Side-chain changes in a nanobody against arginine decarboxylase from Halobacteriales

Target sequence: MLECDVCRDRQFTVIRIVWGTGRASTPKASFDVALAAANVHQYNLRRLSSVIPAGVTVEEVGRAPDLGPTGGALDAVLARQTSQPGTRAAAGLAWARGDDGTGIFYEEEHHDPATVRERLAAGIERGCELRGIDATSPDTCVVTADPEPEAYTTAVAAAVYGESERLC

Starting nanobody, numbered sequentially along the chain: EVQLVESGGGLVQPGGSLRLSCTTSTSIYKLEFLGWYRQAPGKQRELVASIYSDGSTKYADSMKGRFTISRDNARNTVFLEMNNLTTEDTAVYYCNALLIGPGGRVKEYWGQGTQVTVSS

A model of the two together, with the target as the first chain:
Amino acid sequence: MLECDVCRDRQFTVIRIVWGTGRASTPKASFDVALAAANVHQYNLRRLSSVIPAGVTVEEVGRAPDLGPTGGALDAVLARQTSQPGTRAAAGLAWARGDDGTGIFYEEEHHDPATVRERLAAGIERGCELRGIDATSPDTCVVTADPEPEAYTTAVAAAVYGESERLC
Amino acid sequence: EVQLVESGGGLVQPGGSLRLSCTTSTSIYKLEFLGWYRQAPGKQRELVASIYSDGSTKYADSMKGRFTISRDNARNTVFLEMNNLTTEDTAVYYCNALLIGPGGRVKEYWGQGTQVTVSS
Repeated sequence: MLECDVCRDRQFTVIRIVWGTGRASTPKASFDVALAAANVHQYNLRRLSSVIPAGVTVEEVGRAPDLGPTGGALDAVLARQTSQPGTRAAAGLAWARGDDGTGIFYEEEHHDPATVRERLAAGIERGCELRGIDATSPDTCVVTADPEPEAYTTAVAAAVYGESERLC
Repeated sequence: EVQLVESGGGLVQPGGSLRLSCTTSTSIYKLEFLGWYRQAPGKQRELVASIYSDGSTKYADSMKGRFTISRDNARNTVFLEMNNLTTEDTAVYYCNALLIGPGGRVKEYWGQGTQVTVSS
């Protein structure tokens, strides 16, 4: 076990579901606006694959509280769709937990929110089957933004694991 | 709260036609998406047809050419015209709507369903 002042033990009790949309004249800026709507634009996001550890709570908050230092690393399962001008954007998460408290997120993105919903349903069903989880009522969060003729549009849904960690 | 009420289901012979209706409790202009889904016994619920706020439509491949979705905005009603029905079309048909809420988060609403039975 590493016990130095530079390294911190990464323990957390909450995964926060945040979401937002954004529009801008460039793709990256529209994503930045969407992250700002979720209040996570100040962090360096590290994309996680999908696994929910036991002993944590999943809370749907929309906008994150202050999660720690600006520029720190923030671990997240991220669904992101950035669409060309005139095209709708949608993104979403689905998740479920087993009896031992472990679980899985699935993320999907598309221009069509109904397609996101359908793919999430199929994906989470398969993910639960692989893990022996009863998926009769998985949770979901789907986000969509109407198209704008002259702007890029981004939809974001993210599961944020704990708080921001200072980068060394 | 959005309420969706389906009607028009029933028993029909193979080759027959039915028209389903779904009346919404809110202005249809406020809904991002309106769609018909169906669920046969022992199967997953599947999209049949949908119409977006901009008027664009989408059909499942197996329904294209036989089914038509349309809307009457003044009556807050969406319709599904079903022609050349077969026993494989037997299912509960559900109206579904998506409303965009705070931050772009979608709220999903379902009707209680209307039974369509195709048998001789």

All structures and effects on binding described here are computational predictions, not experimental measurements.

1. The P102W/E108Q mutant, with both changes in CDR3, was inferior by the score, and the starting design remained the running best. Binder W102 kept the proline's backbone hydrogen bond to target W19 and added packing against target W19 and G62. Binder Q108 still lay against target R117, but offered only a hydrogen bond where the glutamate had formed a salt bridge. The lost charge pairing may have outweighed the new aromatic contact.

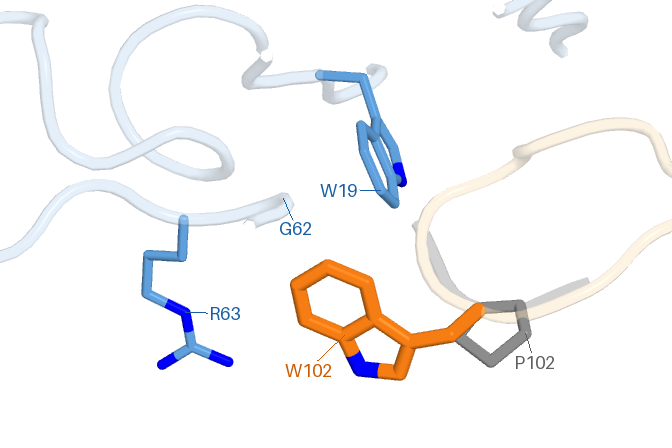
P102W near target W19, G62 and R63, with the old side chain in gray, the new one in orange and target residues in blue. These views use one predicted model apiece and draw its polar contacts as dashes; some don't hold up in repeat predictions, and the text doesn't count them.

2. E32D/Y52R, in CDR1 and CDR2, was predicted to be beneficial and became the running best. Binder Y52 had packed against and hydrogen-bonded to D112, in a target loop; arginine formed a salt bridge there, while binder K58 gave up its own. The shorter D32 still paired with target R88, although its nearby like charge was now target D112 instead of D146. Binder K30 gained a salt bridge to D146, F33 and V106 packed more extensively, and Y37 and P102 lost hydrogen bonds. Better charge matching was a plausible cause, but neither change was tested alone.

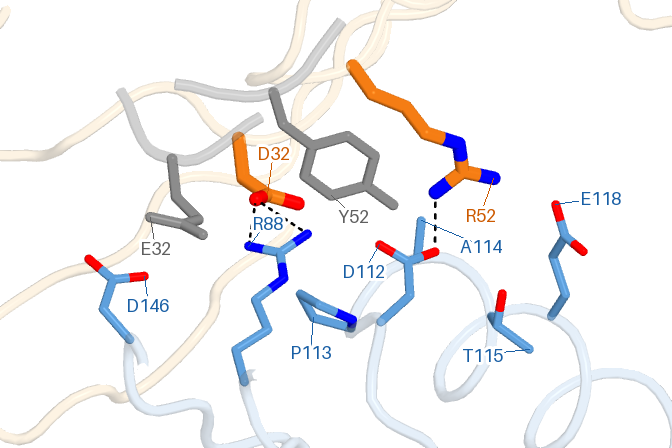
Y52R and E32D with target R88, D112, T115, E118 and D146.

3. The CDR3 mutant G104A/E108D scored as far inferior to the running best and was dropped. Binder A104 preserved the backbone hydrogen bond to target T144, and D108 preserved the salt bridge to target R117. Elsewhere, binder K30 parted from target D146 and F33 from R117, while Y37 regained a hydrogen bond to R117. These modest shifts did not readily explain so large a decline.

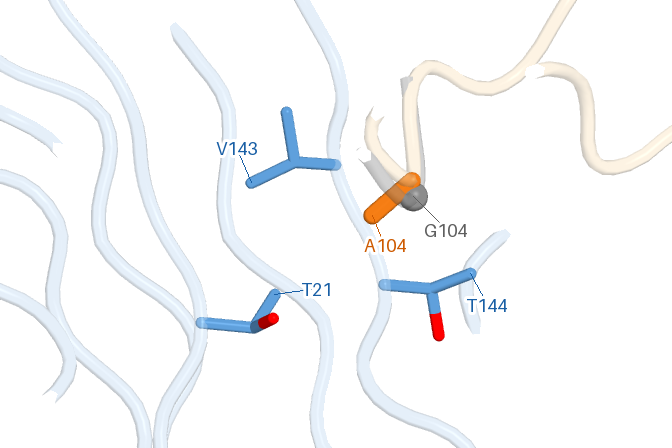
G104A beside target T21, V143 and T144.

4. R52V/K58H/V106I was predicted to be strongly deleterious, and the model could not place the nanobody reliably. In CDR2, valine removed the charge with which binder R52 had engaged target D112; K58 had no stable contact left to lose. In CDR3, binder V106 had hydrogen-bonded backbone to backbone with V142 of a target strand and packed against V142, V143 and T144. Either the missing charge or extra bulk beside that strand could have been responsible.

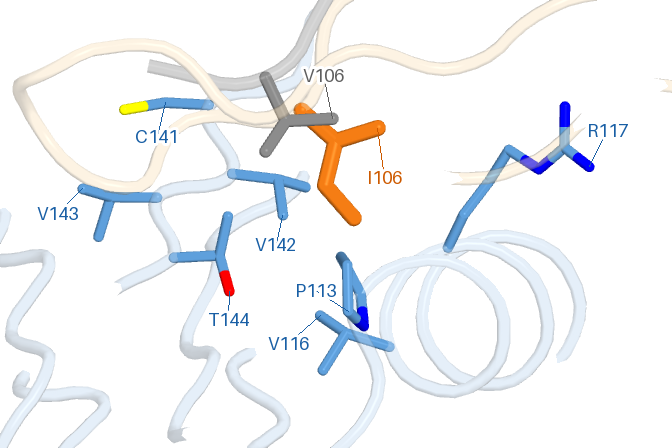
V106I, overlaid on the earlier design's pose, near target P113, R117 and V142 to T144.

5. By the score, F33M/S53T/G103D was inferior to the running best. In CDR1, binder F33 had rested on A114 and R117 of the target helix, whereas methionine reached only A114. In CDR2, T53 lost the serine's glancing contact with target R88. In CDR3, D103 gained packing and a hydrogen bond with target W19. That gain seemingly did not offset the loss of a flat ring against the helix, or a new approach between the positive charges of binder R52 and target R88.

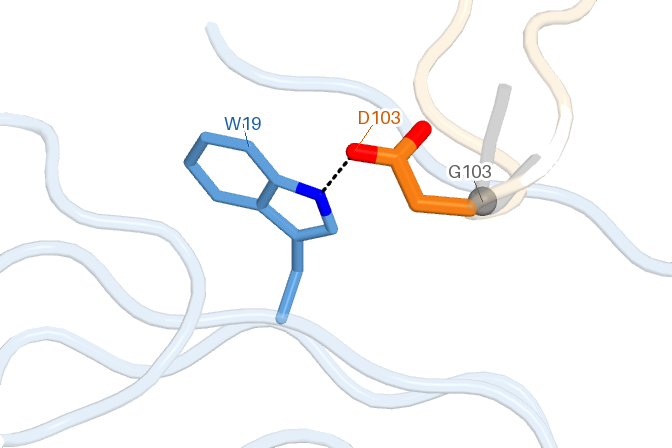
G103D next to target W19.

6. A strongly deleterious effect was predicted for F33Y/N96R/L98I, which yielded no dependable complex. All the replaced binder residues had faced the target helix: F33 and the CDR3 residue L98 packed on A114 and R117, and N96, also in CDR3, hydrogen-bonded to R117. A long cation in place of that small polar partner could have repelled the target arginine, though the added hydroxyl at 33 and altered branching at 98 might also have interfered.

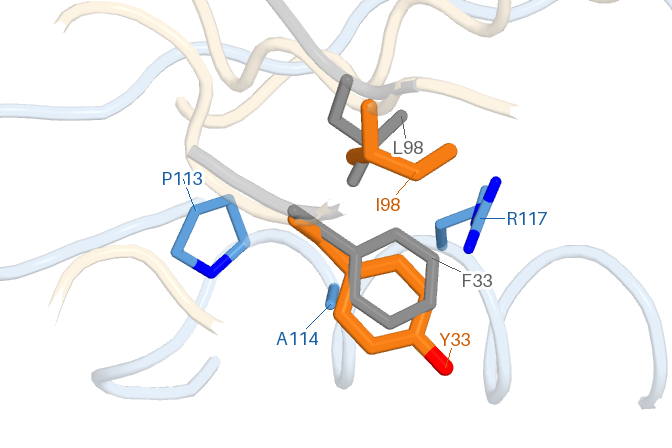
F33Y and L98I, overlaid on the earlier design's pose, with target P113, A114 and R117.

7. S53D/V106I/E108R was far inferior by the score, and its binding position was left uncertain. Binder E108 had formed a salt bridge with target R117, so arginine replaced an attraction with a likely repulsion. The mutant also enlarged binder residue 106 beside the target strand and put an acid at 53, where serine had only grazed target R88. Charge reversal was the simplest explanation, but it was not isolated.

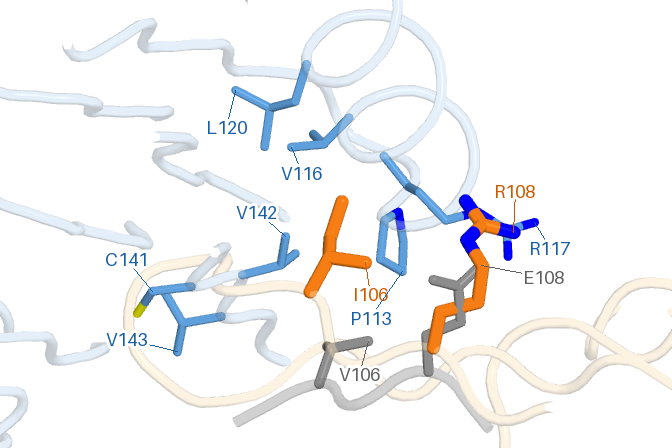
V106I and E108R, overlaid on the earlier design's pose, near target P113, R117, V142 and V143.

8. The model predicted R52N/L98F to be deleterious. Binder N52, shorter and uncharged, made no lasting contact where arginine had paired with target D112. Binder F98 kept the leucine's packing on target A114 and R117 and extended it to P113, but binder F33 lost its contacts with A114 and R117. The new ring may have displaced the existing one, leaving little to compensate for the missing salt bridge.

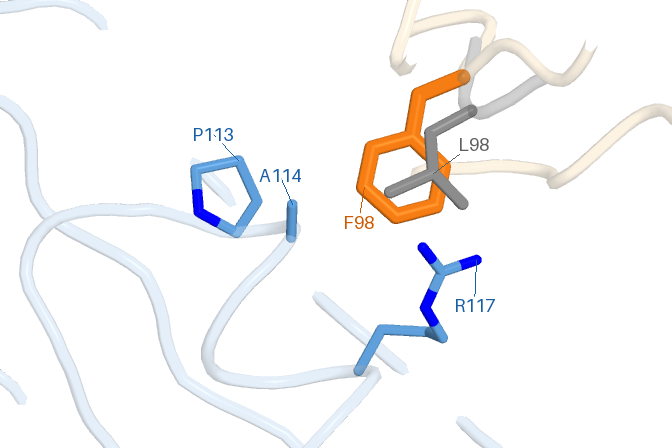
L98F against target P113, A114 and R117.

9. L98V/V106A/E108D, which shortened side chains along CDR3, proved far inferior in score. Binder V98 left target A114 and only brushed R117, and D108 also scarcely reached R117, losing the salt bridge. Binder A106 retained the backbone hydrogen bond to target V142 but none of the valine's packing along the strand. The K30 salt bridge to target D146 disappeared too. Backbone pairing was apparently insufficient without side chains to fill the space around it.

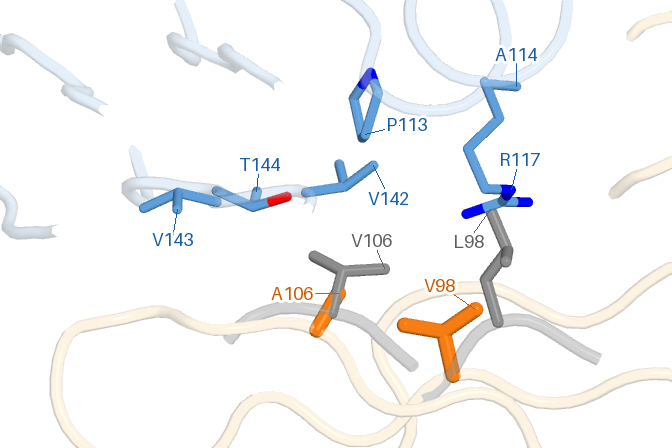
V106A and L98V with target P113, A114, R117 and V142 to T144.

10. For K30N/R105L, the predicted effect was deleterious. In CDR1, asparagine gave up the salt bridge between binder K30 and target D146. In CDR3, binder R105 had used its whole length, packing on target W19 and C141, pairing with E60 and hydrogen-bonding to the T140 backbone. Leucine kept only the W19 contact, imitating the arginine's nonpolar stem without its charged tip. New hydrogen bonds from binder framework residues Y37 and Q44, to target R117 and E125 respectively, did not appear to compensate.

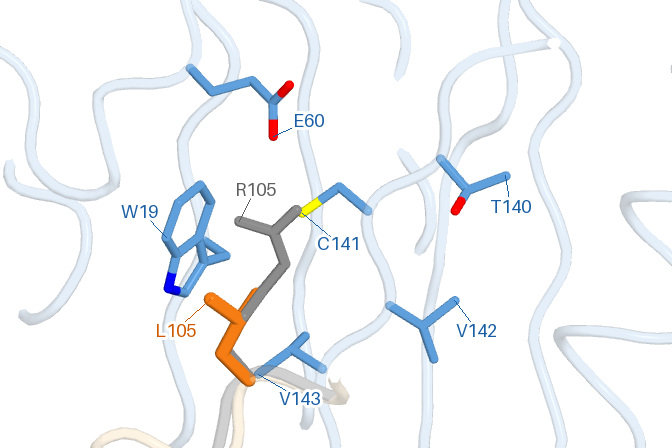
R105L among target W19, E60, T140 and C141.

11. The score rated R52Y/V106W far inferior, and no trustworthy arrangement of the two proteins emerged. Restoring tyrosine at binder position 52 removed the salt bridge to target D112, but the starting design had bound with that residue in the model. Suspicion therefore fell more on W106, whose bulky ring may not have fitted where valine lay against target V142, V143 and T144.

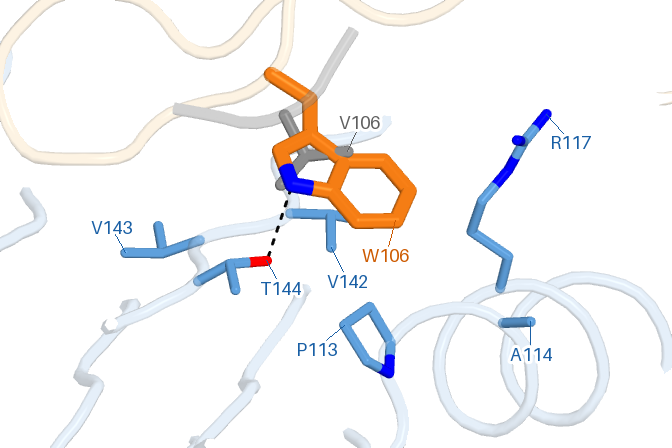
V106W near target P113, A114, R117 and V142 to T144.

12. I28V/L34V/G104A was superior by the score and was carried forward as the running best. Binder positions 28 and 34, in CDR1, made no stable target contact before or after. A104 kept the backbone hydrogen bond to target T144, while binder R105 lost its bond to the T140 backbone. The contacts did not explain the gain, which might have reflected loop shape or stiffness. G104A had also been part of mutant 3, so its presence alone did not decide the outcome.

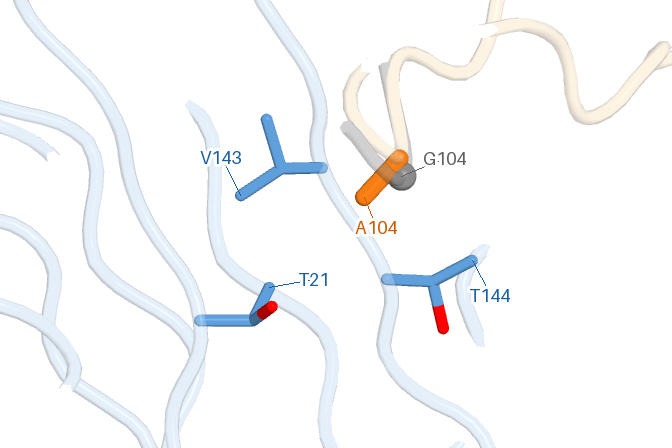
G104A with target T21, V143 and T144.

13. F33D/N96V/R105K was predicted to be highly deleterious, with no reliable docking. Aspartate replaced the binder ring that had covered target A114 and R117, and the side chain of V96 could not hydrogen-bond to R117 as asparagine had. K105 conserved the charge that had paired with target E60, but lacked the flat guanidinium group of an arginine that had packed against target W19, C141 and V143. Both the helix and strand contacts were probably disturbed.

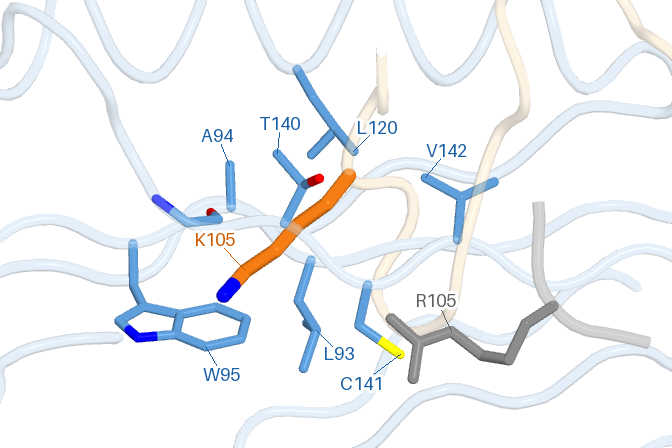
R105K, overlaid on the earlier design's pose, near target W95 and D139 to V142.

14. With I100T/E108D, both in CDR3, the prediction was beneficial, and this mutant became the running best. Binder T100 only skimmed target T144, on which isoleucine had packed, while D108 kept the salt bridge to target R117 and also packed against it. Binder R52 gained a hydrogen bond to target T115, A104 packed on V143, and R105 recovered the T140 backbone; K30 lost target D146 and V106 lost P113. The gain may have come from this resettling, since E108D had also appeared in the much poorer mutants 3 and 9.

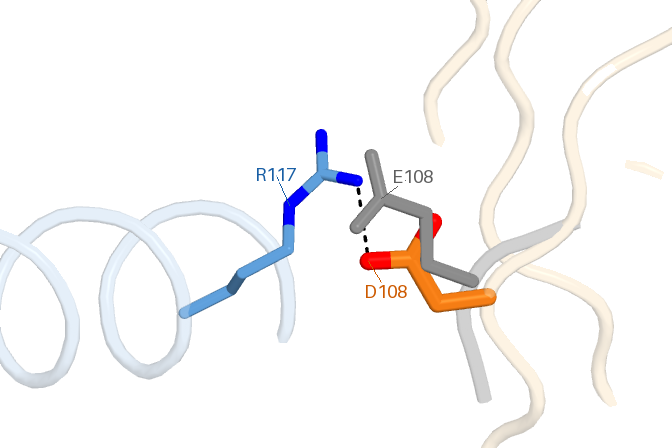
E108D facing target R117.

15. D32E/A104G/V106I was far inferior to the new running best by the score. Binder E32 kept the salt bridge to target R88 and added packing on P113. G104 and I106 preserved their backbone hydrogen bonds, but both lost packing on target V143, with I106 touching P113 instead. Binder D108 no longer packed on target R117, and K30 regained target D146 while nearing the like-charged R88. A poorer fit along the strand was possible, though the contacts only partly accounted for the size of the decline.

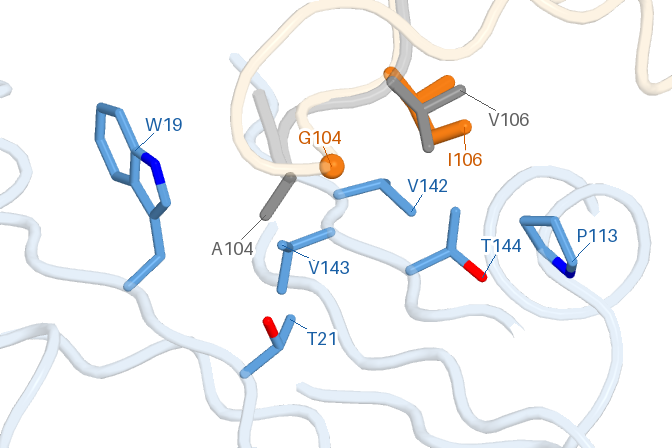
V106I and A104G with target W19, P113 and V142 to T144.

16. The changes D32L/S53T were together predicted to be strongly deleterious. Binder D32 had formed a salt bridge with target R88, and S53 a hydrogen bond. Leucine packed on target P113 instead, and threonine made no steady contact. Binder R52 also lost target T115 and E118, F33 lost R117, and K30 approached R88. Although it sat near the like-charged target D112, the aspartate seemed to help hold this part of the interface in place.

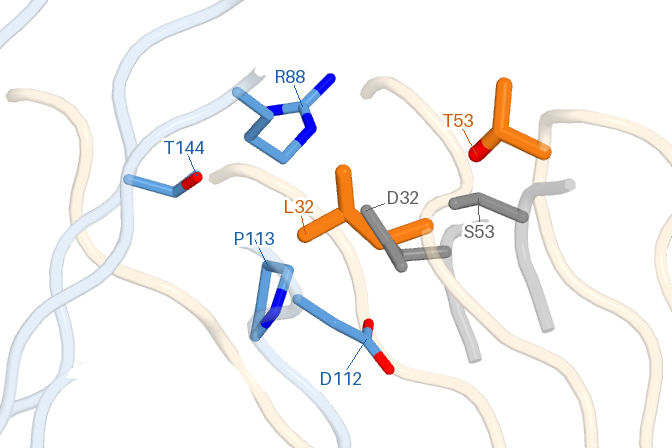
D32L and S53T near target R88, D112, P113 and T144.

17. N96Y/D108N came out far inferior by the score, and the nanobody's placement was unreliable. Both replaced binder residues had engaged target R117, N96 through a hydrogen bond and D108 through packing and a salt bridge. Tyrosine may have crowded the arginine, while asparagine kept the aspartate's approximate shape but removed its complementary charge.

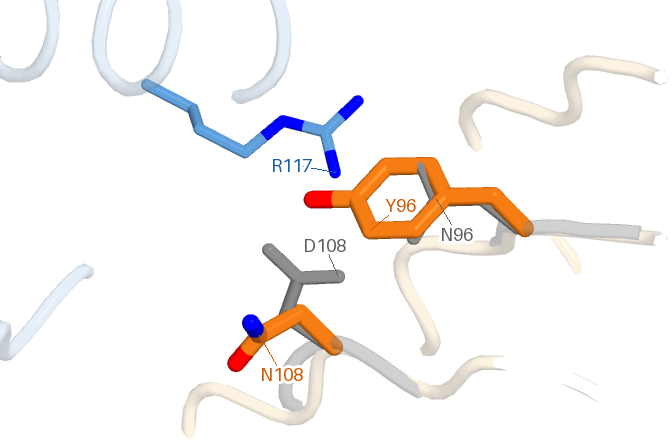
D108N and N96Y, overlaid on the earlier design's pose, around target R117.

18. F33Q/R105V was predicted to be severely deleterious and gave no credible binding geometry. Glutamine replaced the binder ring lying on target A114 and R117 with a flexible polar chain. Valine was short and uncharged, and could not supply binder R105's interactions with target E60 and the T140 backbone. As in mutant 13, contacts with both the helix and the strands were presumably weakened.

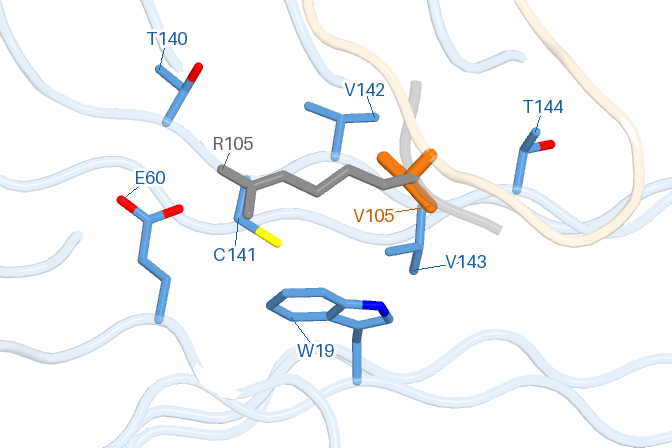
R105V among target W19, E60 and T140 to T144.

The best design overall was mutant 14, which carried I28V/E32D/L34V/Y52R/I100T/G104A/E108D. It was far superior to the starting nanobody by the score, and its interface was modeled with confidence.

Final sequence: EVQLVESGGGLVQPGGSLRLSCTTSTSVYKLDFVGWYRQAPGKQRELVASIRSDGSTKYADSMKGRFTISRDNARNTVFLEMNNLTTEDTAVYYCNALLTGPGARVKDYWGQGTQVTVSS

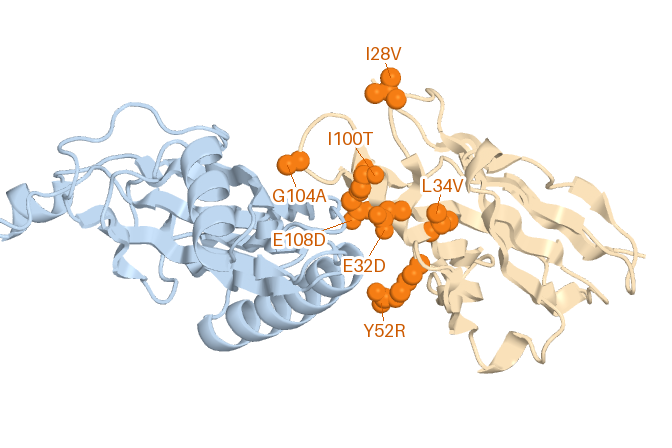
The whole final complex, with the target in pale blue, the binder in pale orange and side chains that differ from the start as orange spheres.

The predictions favored a binder that engaged the target's strands, helix and neighboring loops together. Along the target strand, binder residues 104 and 106 paired backbones with T144 and V142. Valine suited 106, as every mutant with alanine, isoleucine or tryptophan there scored far lower. Alanine at 104 could pack on target V143, and arginine at 105 combined packing on target W19 and C141 with polar bonds to E60 and T140.

On the helix, target R117 was best served by binder F33 and L98 for packing, N96 for a hydrogen bond and an acid at 108, with aspartate's merit depending on its context. At the loops, the models preferred an acid at binder 32 and serine at 53 for target R88, and arginine at 52 for target D112 and the adjoining helix residues T115 and E118.

Because changes were always made in groups, these preferences remained inferences. The predictions argued against removing or reversing the paired charges, replacing the ring at 33, crowding position 96, or shortening several packing residues at once. New contacts were generally not predicted to repay the loss of these.